The target is bacterial uroporphyrin-III C-methyltransferase.

Target sequence: MSDIRIKRIYEPASDDDGTRVLVDRLWPRGMRKEDAKLSLWMKEIAPSNELRKQFSHMPSRFADFTGHYHQELSANPDAVARMKELMAKGRVTLLYAAHDTEHNHALVLADYLHSH

Starting nanobody, numbered sequentially along the chain: EVQLVESGGGLVQPGGSLRLSCAASGRITIISTMAWYRQAPGKGRELVAGITSGGSTKYADSVKGRFTISRDNAKNTLYLQMNSLRPEDTAVYYCAARVLRPSPGSGYILTFKDYWGQGTLVTVSS

Predicted complex (target, then binder):
Amino acid sequence: MSDIRIKRIYEPASDDDGTRVLVDRLWPRGMRKEDAKLSLWMKEIAPSNELRKQFSHMPSRFADFTGHYHQELSANPDAVARMKELMAKGRVTLLYAAHDTEHNHALVLADYLHSH
Amino acid sequence: EVQLVESGGGLVQPGGSLRLSCAASGRITIISTMAWYRQAPGKGRELVAGITSGGSTKYADSVKGRFTISRDNAKNTLYLQMNSLRPEDTAVYYCAARVLRPSPGSGYILTFKDYWGQGTLVTVSS
């Protein structure tokens, strides 16, 4: 497995993070750009606004969200390919704002990148 | 943790059909892959079929065209439709799942952990 991690953007940046990629469509509330220490903001790989609203961060909807997000990723090969180029160069940490560390789109994206 | 429970095994005549189910329960984040393995008496455990969370499938050559793997992600349930059963399909069938989750206490290290069911016996005999 390529060395991919997920991390809430509000946790302190670490030298161990490697390439730090924000995968939210909207800029995280309360985060200053100079504090984020991003390598890249790849908003185009994030779930669509429609899908994000349908999910509404509800764990009971996560399985359905996962299926739809996989469909969106399959239809976005350019963003997936760019992410894979970064992964080929070393560790990538996917940054996200959501509070739930076990039911979020960054985890779904990491699984997709591992499987494809 | 995650628990896998198989059902649907039994005795069937050659040429018959069975449908196996495997229900996953417990602390489930993403089940990255699910698979059926089988073990005949005196033999090692072999992969029968696998399926990813995105629906991509693999089959052992010995079951291609006869067995169909599927999963219902909403119910965290894995299925195996077994058609045109042969005596050599006789085995204990095991459900396996590989679960992707953040490492405990870190929030950013991803780990895979494998889980196995207890198995369900399939006997194909006249």
């Amino acid at each position: 497995m390529s060395d991919i991690r997920i991390k809430r953007i509000y946790e302190p940046a670490s030298d161990d993070d490697g390439t730090r990629v924000l995968v939210d469509r909207l800029w995280p509330r309360g985060m200053r750009k100079e504090d984020a220490k991003l390598s890249l903001w790849m908003k185009e790989i994030a779930p669509s606004n429609e899908l994000r609203k349908q999910f509404s961060h509800m764990p009971s909807r996560f399985a359905d969200f996962t299926g739809h997000y996989h469909q969106e990723l399959s239809a976005n090969p350019d963003a997936v390919a760019r992410m894979k180029e970064l992964m080929a160069k070393g560790r990538v940490t996917l940054l996200y704002a959501a509070h739930d560390t076990e039911h979020n789109h960054a985890l779904v994206l990491a699984d997709y990148l591992h499987s494809h | 943790e995650v628990q896998l429970v198989e059902s649907g095994g039994g005795l069937v005549q050659p040429g018959g059909s069975l449908r196996l189910s495997c229900a996953a329960s417990g602390r489930i984040t993403i089940i990255s892959t699910m698979a059926w393995y089988r073990q005949a008496p005196g033999k090692g455990r072999e992969l029968v079929a696998g399926i990813t969370s995105g629906g991509s499938t693999k089959y052992a050559d010995s079951v291609k065209g006869r067995f169909t793997i599927s999963r219902d992600n909403a119910k965290n349930t894995l299925y195996l439709q077994m058609n045109s059963l042969r005596p050599e399909d006789t085995a204990v069938y095991y459900c396996a799942a590989r679960v992707l989750r953040p490492s405990p206490g870190s929030g950013y290290i991803l780990t895979f952990k494998d889980y196995w069911g207890q198995g369900t016996l399939v006997t194909v005999s006249s």

All structures and binding outcomes here come from a prediction model, not from measurement.

Problem: What does Phe112Tyr, in the binder's CDR3 loop, do?

Solution: Predicted binding is about the same, so the starting design remains the current lead. Both rings rest against target His114, and tyrosine adds a hydrogen bond to target Asp111. Binder Ser53 loses its own bond to that aspartate, among other shifts, so gains and losses may cancel.

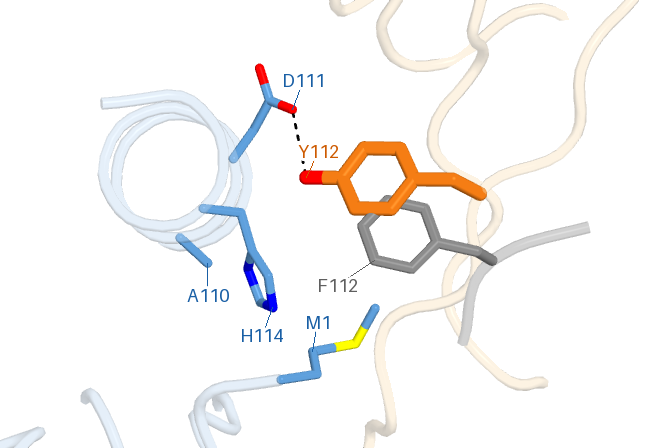
Phe112Tyr, with the old side chain gray, the new one orange, and target residues including Asp111 and His114 blue. Each close-up shows one of several predicted models, with close polar atoms joined by dashes; the text goes by what most predictions agree on, which may be fewer bonds.

Problem: How does Ser106Tyr, also in CDR3, fare?

Solution: It ranks worse and is dropped. The serine has no consistent target contact, and the model cannot place the tyrosine variant reliably, so contacts offer no explanation.

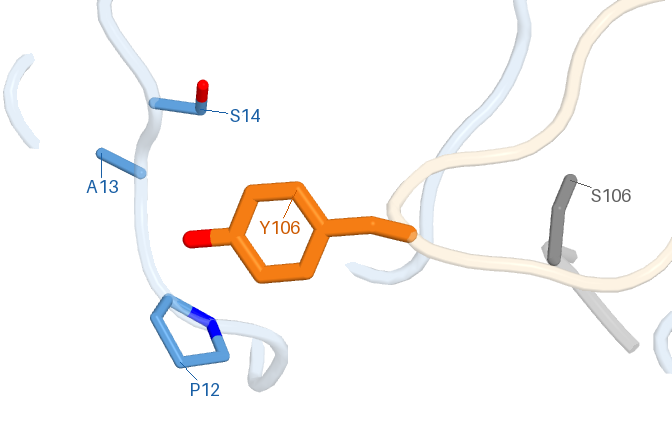
Ser106Tyr overlaid on the earlier pose, near target Pro12, Ala13 and Ser14.

Problem: What happens with Ser32Asp in CDR1?

Solution: The edit is computed to be unfavorable and is discarded. Serine hydrogen-bonds to target Asp111, so an aspartate would probably bring like charges together, though the variant's pose is too uncertain to confirm this.

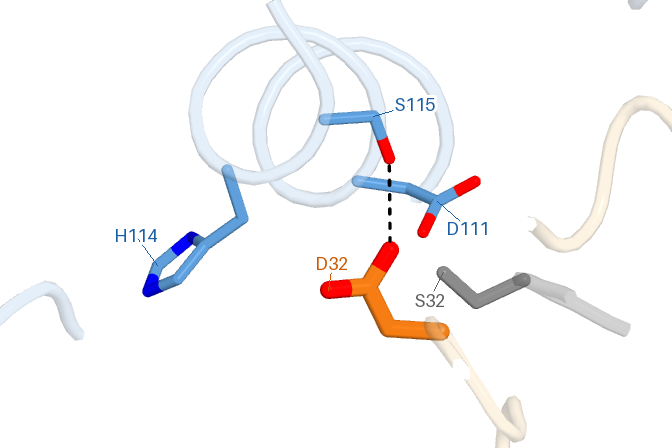
Ser32Asp beside target Asp111, His114 and Ser115.

Problem: What about Arg27Trp in CDR1?

Solution: Predicted binding is weaker, so arginine stays. It forms a salt bridge with target Glu102 that neutral tryptophan cannot make. That is a plausible cause, but the variant yields no dependable pose.

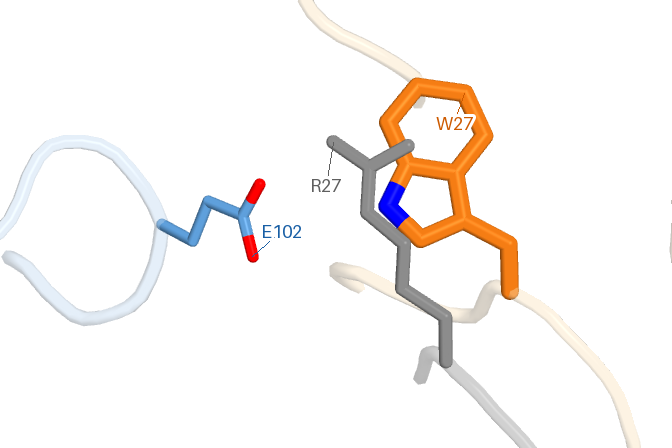
Arg27Trp beside target Glu102.

Problem: What follows when Leu110Arg puts a charge in CDR3?

Solution: The design ranks better and becomes the current lead. Leucine lies against target Ile4, Arg5 and Ile6. Arginine makes a backbone-to-backbone hydrogen bond with target Ile6, packs against Ile6 and Leu107, hydrogen-bonds to Thr101 and forms a salt bridge with Glu102. Its long stem and charged tip seem to suit a hydrophobic patch with an acidic rim. The pose also shifts, and binder Arg27 gives up its bridge to target Glu102.

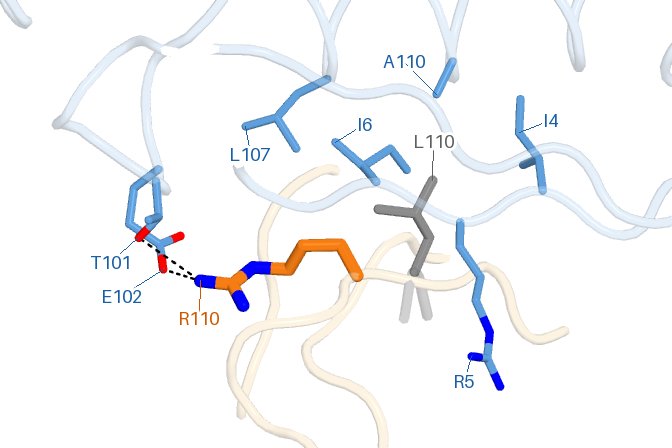
Leu110Arg among target Ile6, Thr101, Glu102 and Leu107.

Problem: What does shortening a CDR1 side chain with Ile30Val do?

Solution: The variant is far less likely to bind, by the model, and is rejected. Isoleucine sits against target Leu107, whereas valine only grazes it, and binder Thr29 loses that contact too. The extra carbon appears important for reaching this helix.

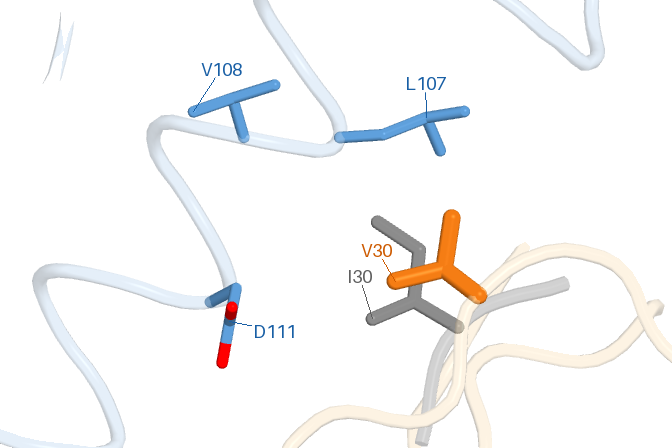
Ile30Val near target Leu107, Val108 and Asp111.

Problem: How does Tyr108Asn in CDR3 compare?

Solution: Predicted binding is stronger, and the edit joins the current lead. Tyrosine simply leans on target Glu11, while asparagine keeps that contact and adds a hydrogen bond. Its amide is probably better placed to meet the carboxylate. Binder Arg110 also gains packing against target Thr101.

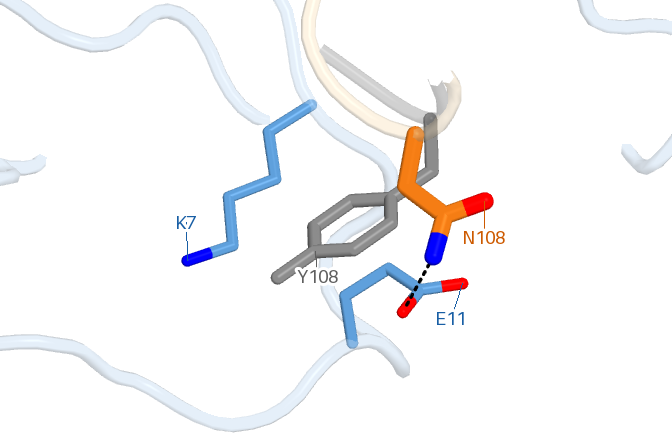
Tyr108Asn beside target Lys7 and Glu11.

Problem: What does Phe112Tyr do in this altered CDR3?

Solution: It ranks far worse, so phenylalanine stays. That ring contacts target Ile4, Ala110 and His114, but tyrosine keeps only His114. Binder Ser32 also loses its hydrogen bond to target Ser115, and binder Leu100 leaves target Leu107. The shifted pose may accommodate a hydroxyl less easily.

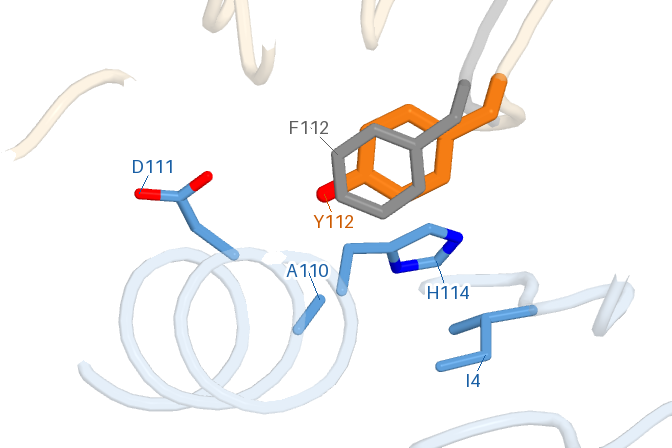
Phe112Tyr among target Ile4, Ala110, Asp111 and His114.

Problem: What comes of Gly54Ala + Arg110Lys, in CDR2 and CDR3?

Solution: The pair is computed to be favorable, and both edits carry forward. Alanine brushes target His70, where glycine has no stable contact. Lysine keeps the backbone bond to target Ile6 and the salt bridge to Glu102, while its packing moves from Ile6 and Thr101 to Leu107. Because the edits arrive together, neither can take the credit alone.

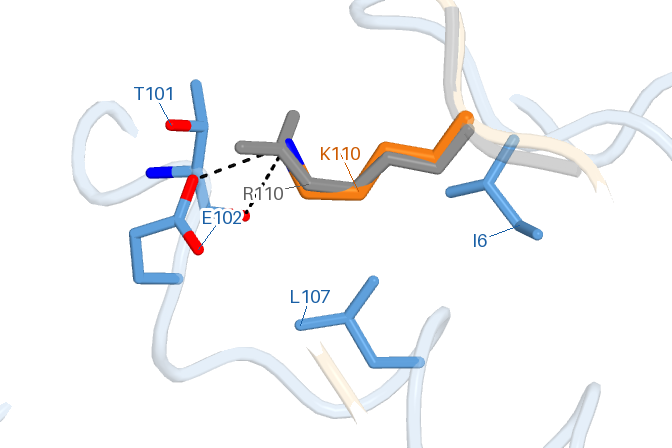
Arg110Lys among target Ile6, Thr101, Glu102 and Leu107.

Problem: With binder Lys110 in place, how does Phe112Tyr fare?

Solution: Predicted binding is much weaker, and the current lead stands. Tyrosine retains target Ala110 and His114 and even adds Ile4, while binder Leu100 again loses target Leu107. These small changes do not readily explain so large a drop.

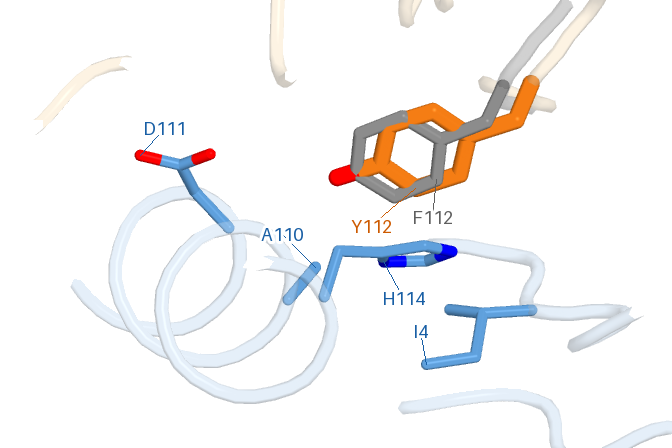
Phe112Tyr near target Ile4, Ala110 and His114.

Problem: What about Thr33Lys + Phe112Tyr, spanning CDR1 and CDR3?

Solution: The pair ranks about level with the current lead and is not adopted. Threonine skims target Ser115, whereas lysine skims His114. Tyrosine stays against target His114 and hydrogen-bonds to the Ala110 backbone. Compared with the previous step, lysine seems to offset the tyrosine's cost, even though binder Leu100 still lacks its contact with target Leu107.

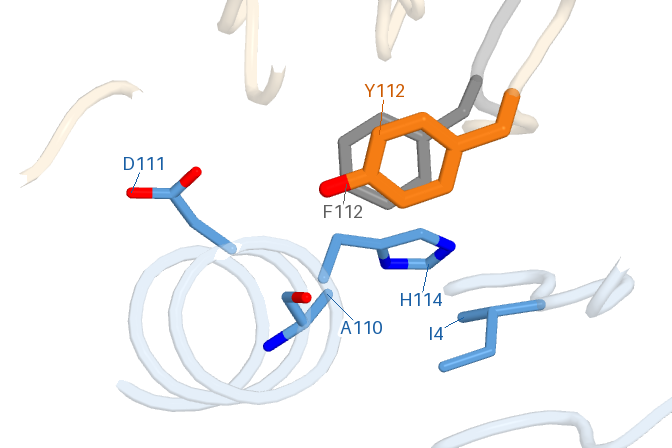
Phe112Tyr beside target Ala110, Asp111 and His114.

Problem: What does the longer side chain of Ala54Arg do in CDR2?

Solution: Predicted binding is essentially unchanged, so alanine stays. Arginine turns a faint touch on target His70 into packing against Gly67 and His70, suggesting that extra contact here is worth little.

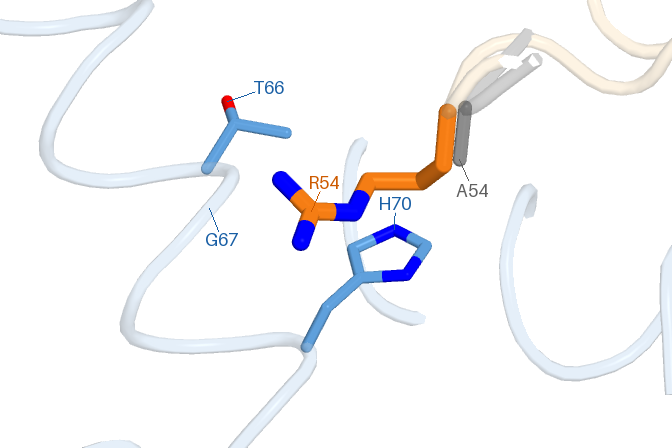
Ala54Arg near target Thr66, Gly67 and His70.

Problem: How does the design respond to Lys110Ser in CDR3?

Solution: It is less likely to bind, by the model, and lysine is retained. Serine preserves the backbone bond to target Ile6 and packs there, but loses the Glu102 salt bridge and the Leu107 contact. Backbone pairing apparently cannot replace length and charge.

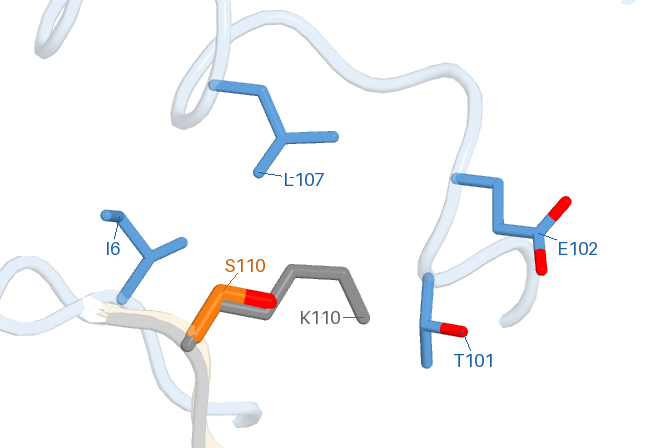
Lys110Ser among target Ile6, Glu102 and Leu107.

Problem: What happens when Phe112Leu makes this CDR3 position aliphatic?

Solution: The edit is computed to be strongly unfavorable and is set aside. Leucine keeps target His114 but trades Ala110 for packing and a backbone bond with Ile4. Binder Asn108 and Ile109 lose packing against target Glu11 and Arg5, respectively, although other contacts appear. A flat ring may seat the loop better against the target helix.

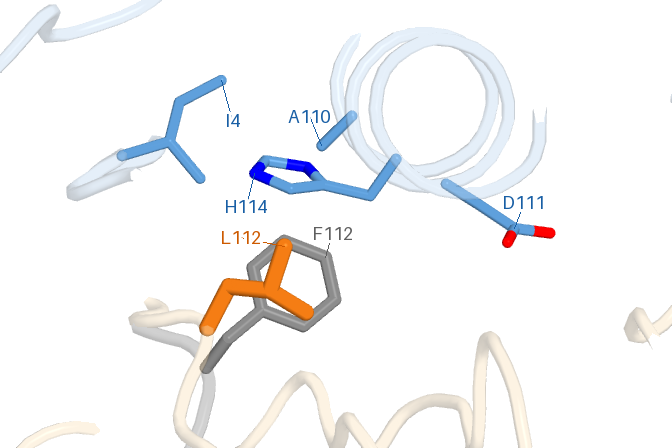
Phe112Leu among target Ile4, Ala110 and His114.

Problem: What is the effect of Ser53Val in CDR2?

Solution: It ranks far worse, leaving the current lead unchanged. Serine hydrogen-bonds to target Asp111, while valine makes only glancing contact. Replacing a hydroxyl with a nonpolar branch probably deprives the carboxylate of a useful partner.

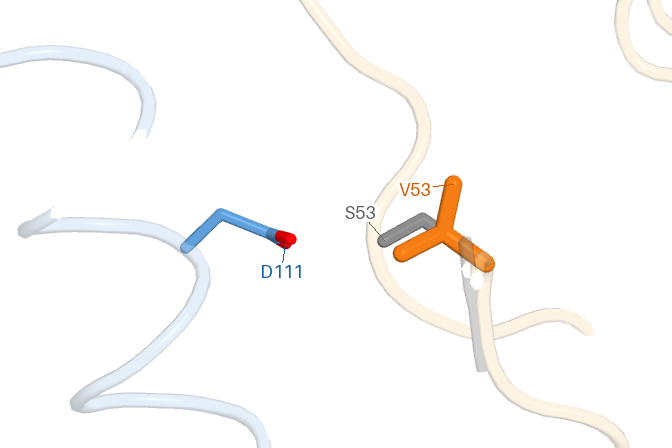
Ser53Val beside target Asp111.

Problem: How does Arg98Lys + Phe112Tyr, both in CDR3, turn out?

Solution: Predicted binding is weaker, and neither edit is kept. Lysine rests on target His114 just as arginine does. Tyrosine also holds His114, but exchanges target Ala110 for packing and a backbone bond with Ile4. Binder Thr52 gains target Ser115, while binder Leu100 loses target Leu107. The drop is smaller than with tyrosine alone, so lysine may soften its cost.

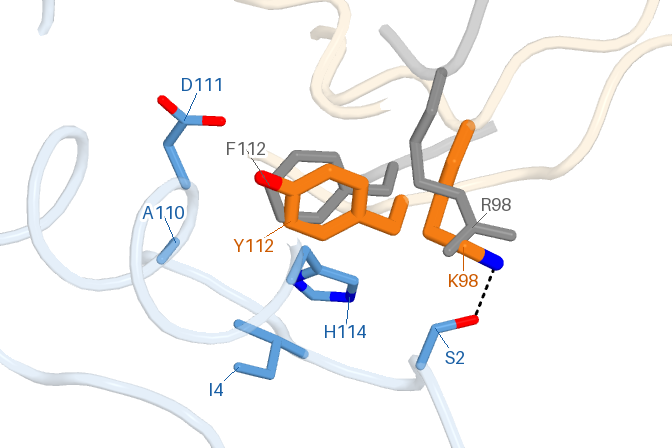
Arg98Lys + Phe112Tyr near target Ile4, Ala110 and His114.

The best design overall carries Gly54Ala + Tyr108Asn + Leu110Lys. It ranks far better than the start, and the model has moderate confidence in its interface.

Final sequence: EVQLVESGGGLVQPGGSLRLSCAASGRITIISTMAWYRQAPGKGRELVAGITSAGSTKYADSVKGRFTISRDNAKNTLYLQMNSLRPEDTAVYYCAARVLRPSPGSGNIKTFKDYWGQGTLVTVSS

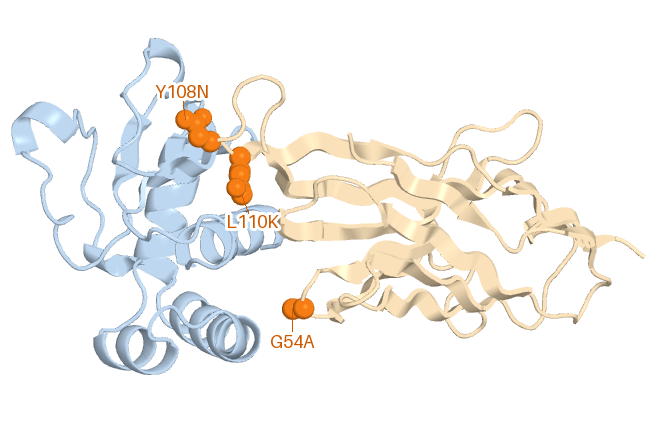
The whole final complex, with the target pale blue, the binder pale orange, and side chains that differ from the start as orange spheres.

The predictions favor a binder whose CDR3 spans the target's N-terminal strand and the helix from Leu107 to Ser115. Binder position 110 does best with a long, positive side chain, lysine or arginine, that reaches target Glu102 while its backbone pairs with Ile6. At binder position 108, a compact hydrogen-bond donor, asparagine, is preferred opposite target Glu11.

Along the helix, the model favors hydrophobic packing from binder Ile30 against target Leu107, and from binder Phe112 against target Ala110 and His114. It also favors the small hydroxyls of binder Ser32 and Ser53 as partners for target Asp111. Binder position 54 tolerates either alanine or arginine.

The predictions argue against shortening binder Ile30 or Lys110, placing an acid at position 32, or making position 53 nonpolar. At position 112, leucine is costly and tyrosine at best breaks even, despite the new hydrogen bonds either can bring.